Binder substitutions against a tRNA methyltransferase

The target is tRNA (guanine-N(7)-)-methyltransferase from Rhodobacterales.

Target sequence: MSDTSKHTSGVQSDGQSDDPTMAQSDDPHASATHDSGAPWRNFYGRIHGKTLNQAQKDYLVEDLDGLSPGPVTWEENPDRTPLDLAARYGGKPIWLEIGFGGGEHLVHMAKTYPDVELIGCEPYVNGVAALLGRLRRAPEVKNASIHAGDVRDLFDVLPDGCIEKAFLNYPDPWPKKRHHRRRFVTAEHLEPLHRVLKPGAEFRVATDIPDYVRQTMEEVPQAGFEWLAEGPEEWRKPWADWPSTRYEQKAIREGRTPHYMTFRKV

Starting minibinder sequence: MTPEEIEDALAAQQHKADKQPYFKNAAVAAGEDVAEARRQNAAGEITDDELDLVELEEYLFIMMVKSNINTRARLTREEIRELRAS

Every structure and outcome here is a computed view of the interface, not a laboratory measurement.

Round 1. The starting design is the running best. Would the binder substitutions D52Y+L53S+F61K likely compromise its hold on the target?

Result: Unlikely; the predicted hold stays about the same. Binder Asp52 gives up its salt bridge to target Arg214, while the new tyrosine rests against Pro210 and hydrogen-bonds to Asp211. Binder Ser53 loses target Thr257, and binder Lys61 keeps target Pro232 but nears the like-charged Arg236. Gains and losses may cancel, and nothing is carried forward.

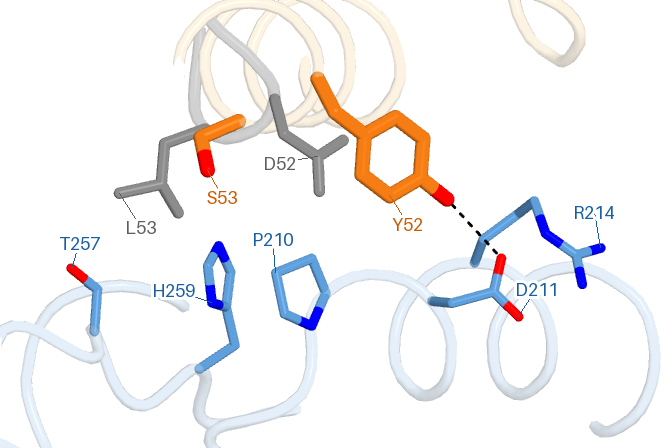
D52Y+L53S near target Pro210, Asp211, Arg214 and Thr257, with old side chains gray, new ones orange and target residues blue. The close-ups each come from a single predicted structure, whose polar contacts are dashed; only those that persist from model to model count as bonds in the text.

Round 2. What verdict would you give A85T+S86A for binding the target?

Result: Neutral; predicted binding is flat. Binder position 85 has no lasting target contact either way, and position 86 loses only a glancing touch on target Glu233, so this end probably contributes little. The running best stands.

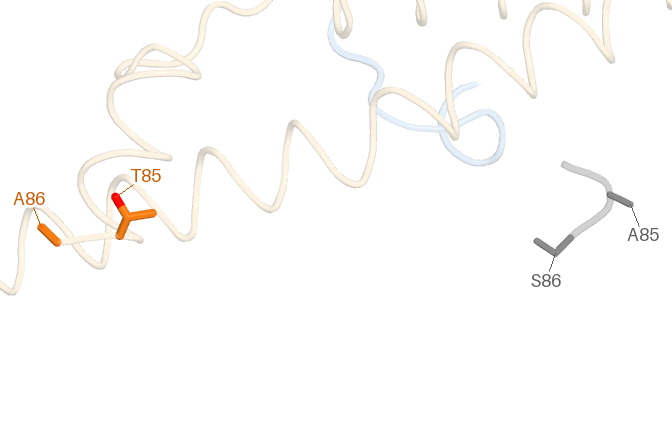
A85T+S86A, with the old binder laid onto the new pose and no target residue close enough to draw.

Round 3. Should we expect L60W+S67H+R84S to boost binding?

Result: No, expect a steep decline. The variant cannot be placed reliably on the target. Binder Leu60 normally nestles among target Val213, Met217, Trp227 and Trp235, whereas binder Ser67 and Arg84 only graze the surface. Tryptophan may overfill that hydrophobic site, though its effect is not isolated.

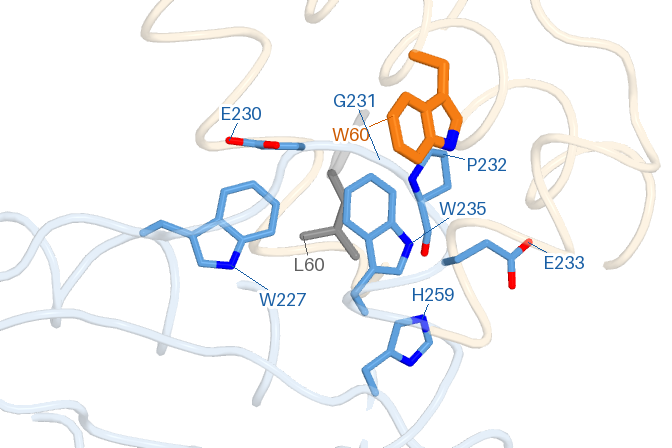
L60W laid onto the earlier pose, near target Trp227, Trp235 and His259.

Round 4. How does F61H+M64G compare with the running best in predicted affinity?

Result: It is predicted to fall far short, with no dependable binding arrangement. In the running best, binder Phe61 leans on target Pro232, and binder Met64 spans target Trp227, Trp235 and the loop from Ala229 to Pro232. A more polar ring and a deleted side chain plausibly remove more nonpolar contact than this design can spare.

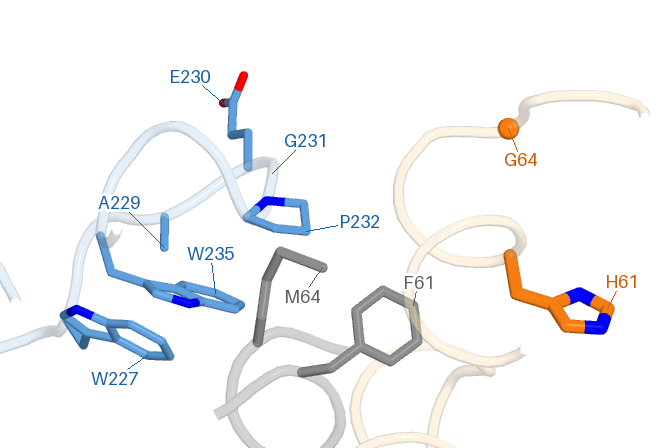
F61H+M64G laid onto the earlier pose, near target Trp227, Pro232 and Trp235.

Round 5. Good or bad for binding: S67L+N68L?

Result: Neither, according to the prediction. Binder Leu67 settles against target Trp227, which serine only brushes. Binder Leu68 meets target Glu230 but lacks asparagine's hydrogen bond to the Ala229 backbone. The exchange seems even, and the running best is unchanged.

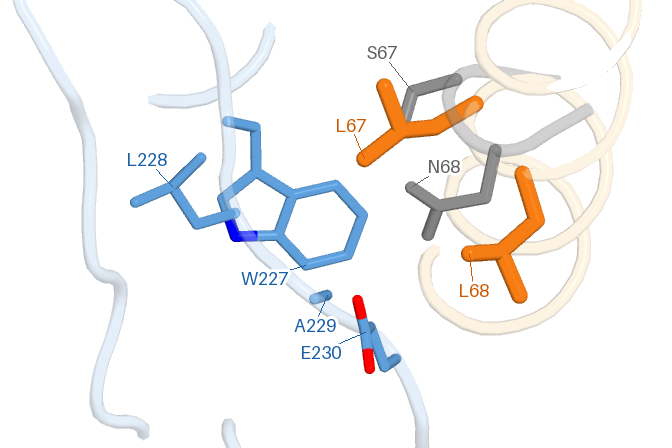
S67L+N68L beside target Trp227, Leu228, Ala229 and Glu230.

Round 6. Would L56I+E57Q+N68W likely compromise the binder's hold?

Result: Yes, the predicted hold weakens greatly. Binder Ile56 no longer reaches target His259. Neutral Gln57 on the binder still makes hydrogen bonds but forfeits the salt bridge to target Arg236, and binder Asp52 lets go of target Arg214. Binder Trp68 preserves the bond to target Ala229, making the other two substitutions likelier causes.

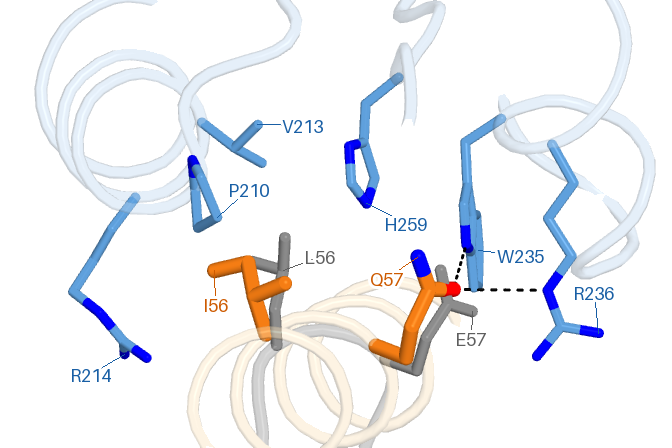
L56I+E57Q near target Arg214, Trp235, Arg236 and His259.

Round 7. What verdict does Y59F+M64G earn?

Result: Unfavourable; computed binding drops sharply. Binder Phe59 lies against target Arg214 and Met217 just as tyrosine does, but binder Gly64 only skims target Trp227 and Ala229. Nothing replaces methionine's broad contact here, which suggests a cause, although the missing tyrosine hydroxyl could also matter.

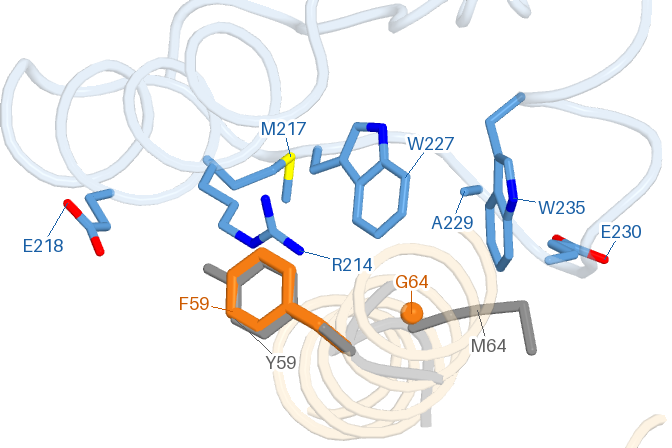
Y59F+M64G near target Arg214, Met217, Trp227 and Ala229.

Round 8. Should we expect a boost from L53K+E57R?

Result: No, expect a decline. Binder Glu57 hydrogen-bonds to target Trp235 and His259 and pairs with Arg236; arginine abandons all of these and lies against target Glu233. Binder Lys53 scarcely reaches target Thr257. Reversing the charge beside a target arginine is the likelier problem.

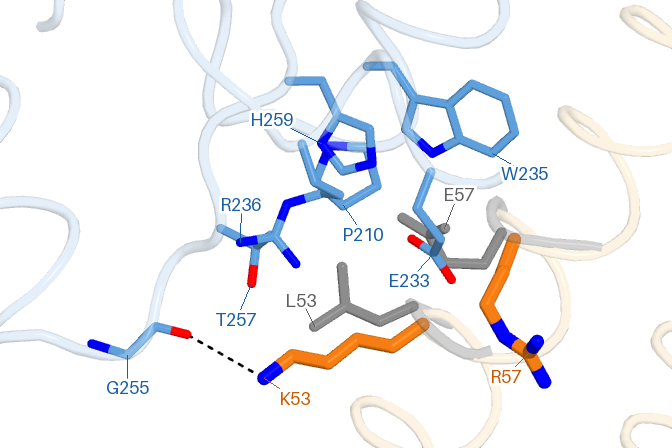
L53K+E57R near target Glu233, Trp235, Arg236 and Thr257.

Round 9. How does Q20I+N68Y+L83W measure up to the running best?

Result: It outperforms it in predicted affinity and becomes the running best. Binder Tyr68 keeps the hydrogen bond to the target's Ala229 backbone and adds one to Glu230. On the binder's first helix, His15 now bonds to target Glu230, and binder Phe23 meets target Gly231, though some second-helix contacts lapse. Binder Ile20 and Trp83 make no steady contact, so the long, polar-tipped tyrosine is the plausible but unproven contributor.

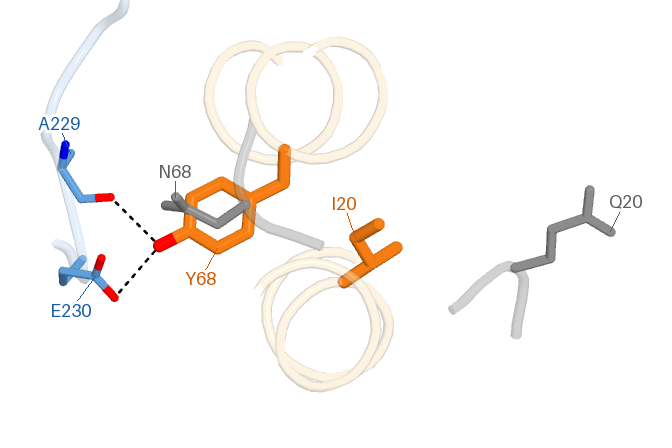
Q20I+N68Y with target Ala229 and Glu230.

Round 10. Good or bad for binding: L53V+L56F?

Result: Bad, by a large predicted margin. Binder Val53 loses target Thr257, while binder Phe56 keeps leucine's neighbours. Nearby, binder Asp52 loses its salt bridge and binder Leu60 parts from target Val213. The bulkier ring may disturb how the helix sits, and valine is also a poorer helix former.

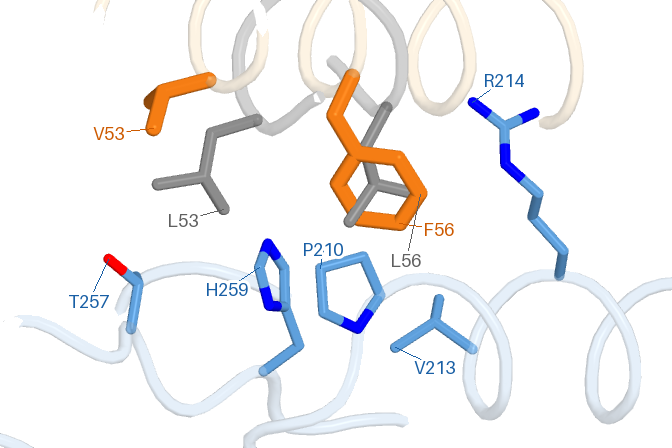
L53V+L56F near target Pro210, Val213, Arg214 and Thr257.

Round 11. Is L56T+M64Y likely to loosen the binder's hold?

Result: Yes, the modelled hold is far weaker. Binder Thr56 hydrogen-bonds to target Arg214 but loses His259. Binder Tyr64 covers much the same surface as methionine, yet binder His15 and Phe23 lose their contacts with the target loop. Threonine may underfill its site while the rigid ring obstructs the first helix.

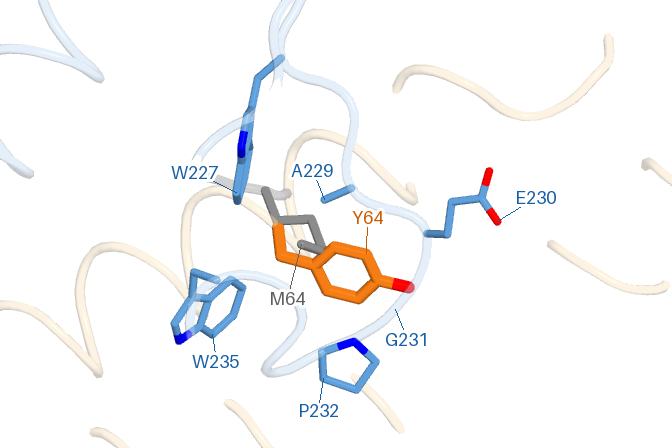
M64Y among target Trp227, Ala229, Gly231, Pro232 and Trp235.

Round 12. What verdict would you give E36R+M64G?

Result: Favourable; predicted binding goes up, and both substitutions join the running best. Binder position 36 has no steady target contact, and binder Gly64 only grazes target Trp227. However, binder His15 and Lys19 now press against target Glu230, and binder Phe23 shifts from target Gly231 to Ala229, although binder Tyr68 loses its Glu230 bond. Unlike in rounds 4 and 7, the first helix already engages this loop, so removing methionine may let it close in. The partner substitutions also differ, so this remains an inference.

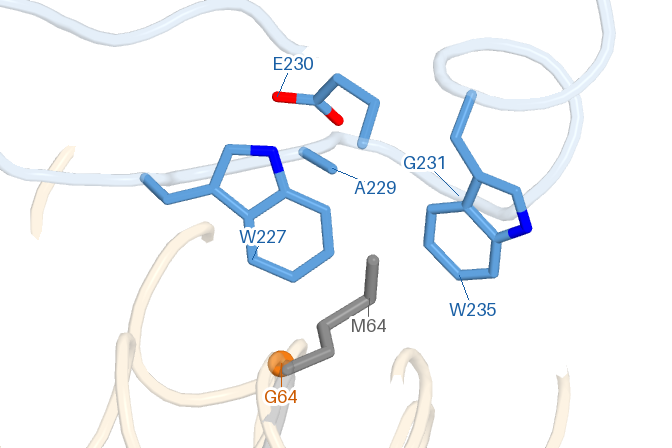
M64G near target Trp227, Ala229, Glu230 and Trp235.

Round 13. Should we expect E57K+M63L+R74L to strengthen binding?

Result: No, expect a large decline, with no trustworthy placement of the binder. The substitutions remove two salt bridges, binder Glu57 to target Arg236 and binder Arg74 to target Glu226, and replace binder Met63 where it meets target Met217 and Trp227. Lost charge pairing is a reasonable explanation, consistent with rounds 6 and 8.

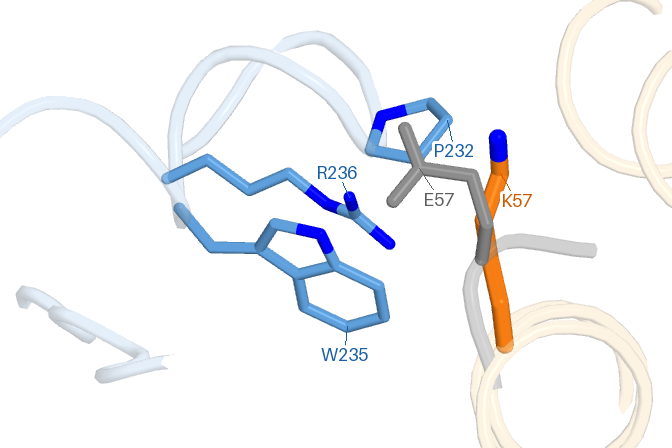
E57K laid onto the earlier pose, near target Pro232, Trp235 and Arg236.

Round 14. How does E79F+E82R compare with the running best?

Result: It matches it closely in predicted affinity and is not kept. Neither binder position holds a target contact before or after, which probably explains the tolerance. Binder His15 stops packing against target Glu230 at no evident cost.

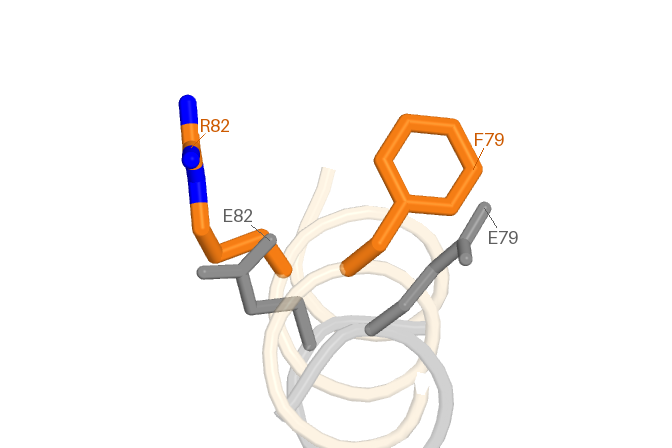
E79F+E82R, with no target residue near enough to draw.

Round 15. Good or bad for binding: K19R+Y59N?

Result: Bad; predicted binding falls greatly and the binder shifts. Binder Arg19 only brushes target Glu230, losing lysine's salt bridge and backbone hydrogen bond. Binder Asn59 seems too short to reach target Arg214 and Met217. Binder Ser67 and Tyr68 also lose bonds to the target backbone. Either substitution could drive the shift.

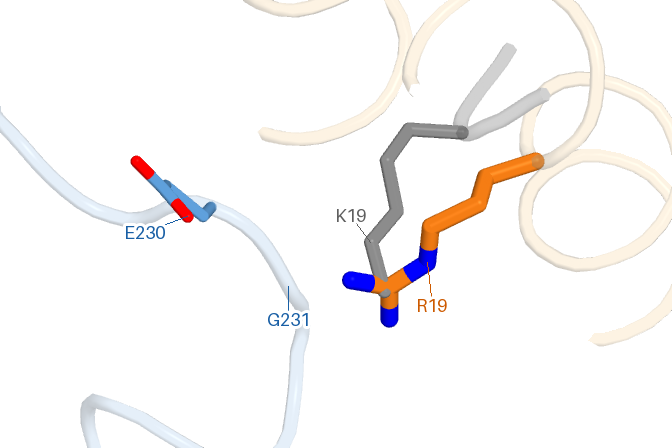
K19R beside target Glu230 and Gly231, with the old binder laid onto the new pose.

The best design overall comes from round 12. It carries Q20I+E36R+M64G+N68Y+L83W and is predicted to bind far better than the start.

Final sequence: MTPEEIEDALAAQQHKADKIPYFKNAAVAAGEDVARARRQNAAGEITDDELDLVELEEYLFIMGVKSYINTRARLTREEIREWRAS

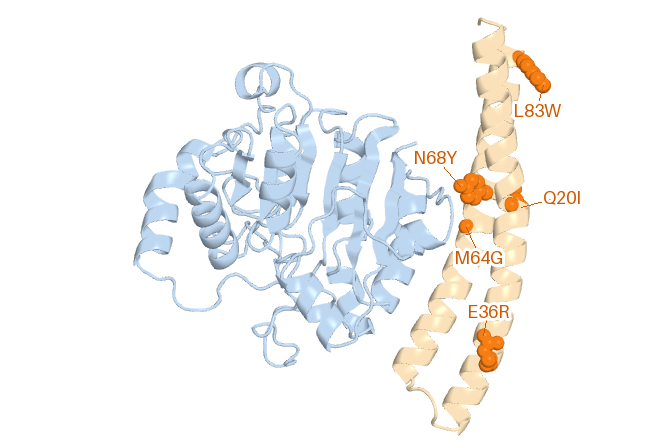
The final complex, with the target pale blue, the binder pale orange and side chains that differ from the start as orange spheres.

The predictions favor a binder helix with a moderately sized hydrophobic centre: Leu56 against target Pro210, Val213 and His259, and binder Leu60 against target Met217, Trp227 and Trp235, flanked by binder Tyr59, Phe61 and Met63. Around it they favor complementary charges, with binder Glu57, Lys19 and Arg74 facing target Arg236, Glu230 and Glu226 respectively. They also favor tyrosine at binder position 68, hydrogen-bonding to the backbone of target Leu228 and Ala229. Binder position 64 appears to depend on context: methionine suits the starting design, while glycine is favored only where binder His15, Lys19 and Phe23 cover the target loop.

On the binder, the changes to avoid appear to be losing the negative charge at 57, reshaping Leu56, enlarging Leu60, replacing Tyr59 and placing tyrosine at 64. Positions 79, 82, 85 and 86 look tolerant. Because every round combines substitutions, each of these preferences is inferred rather than isolated.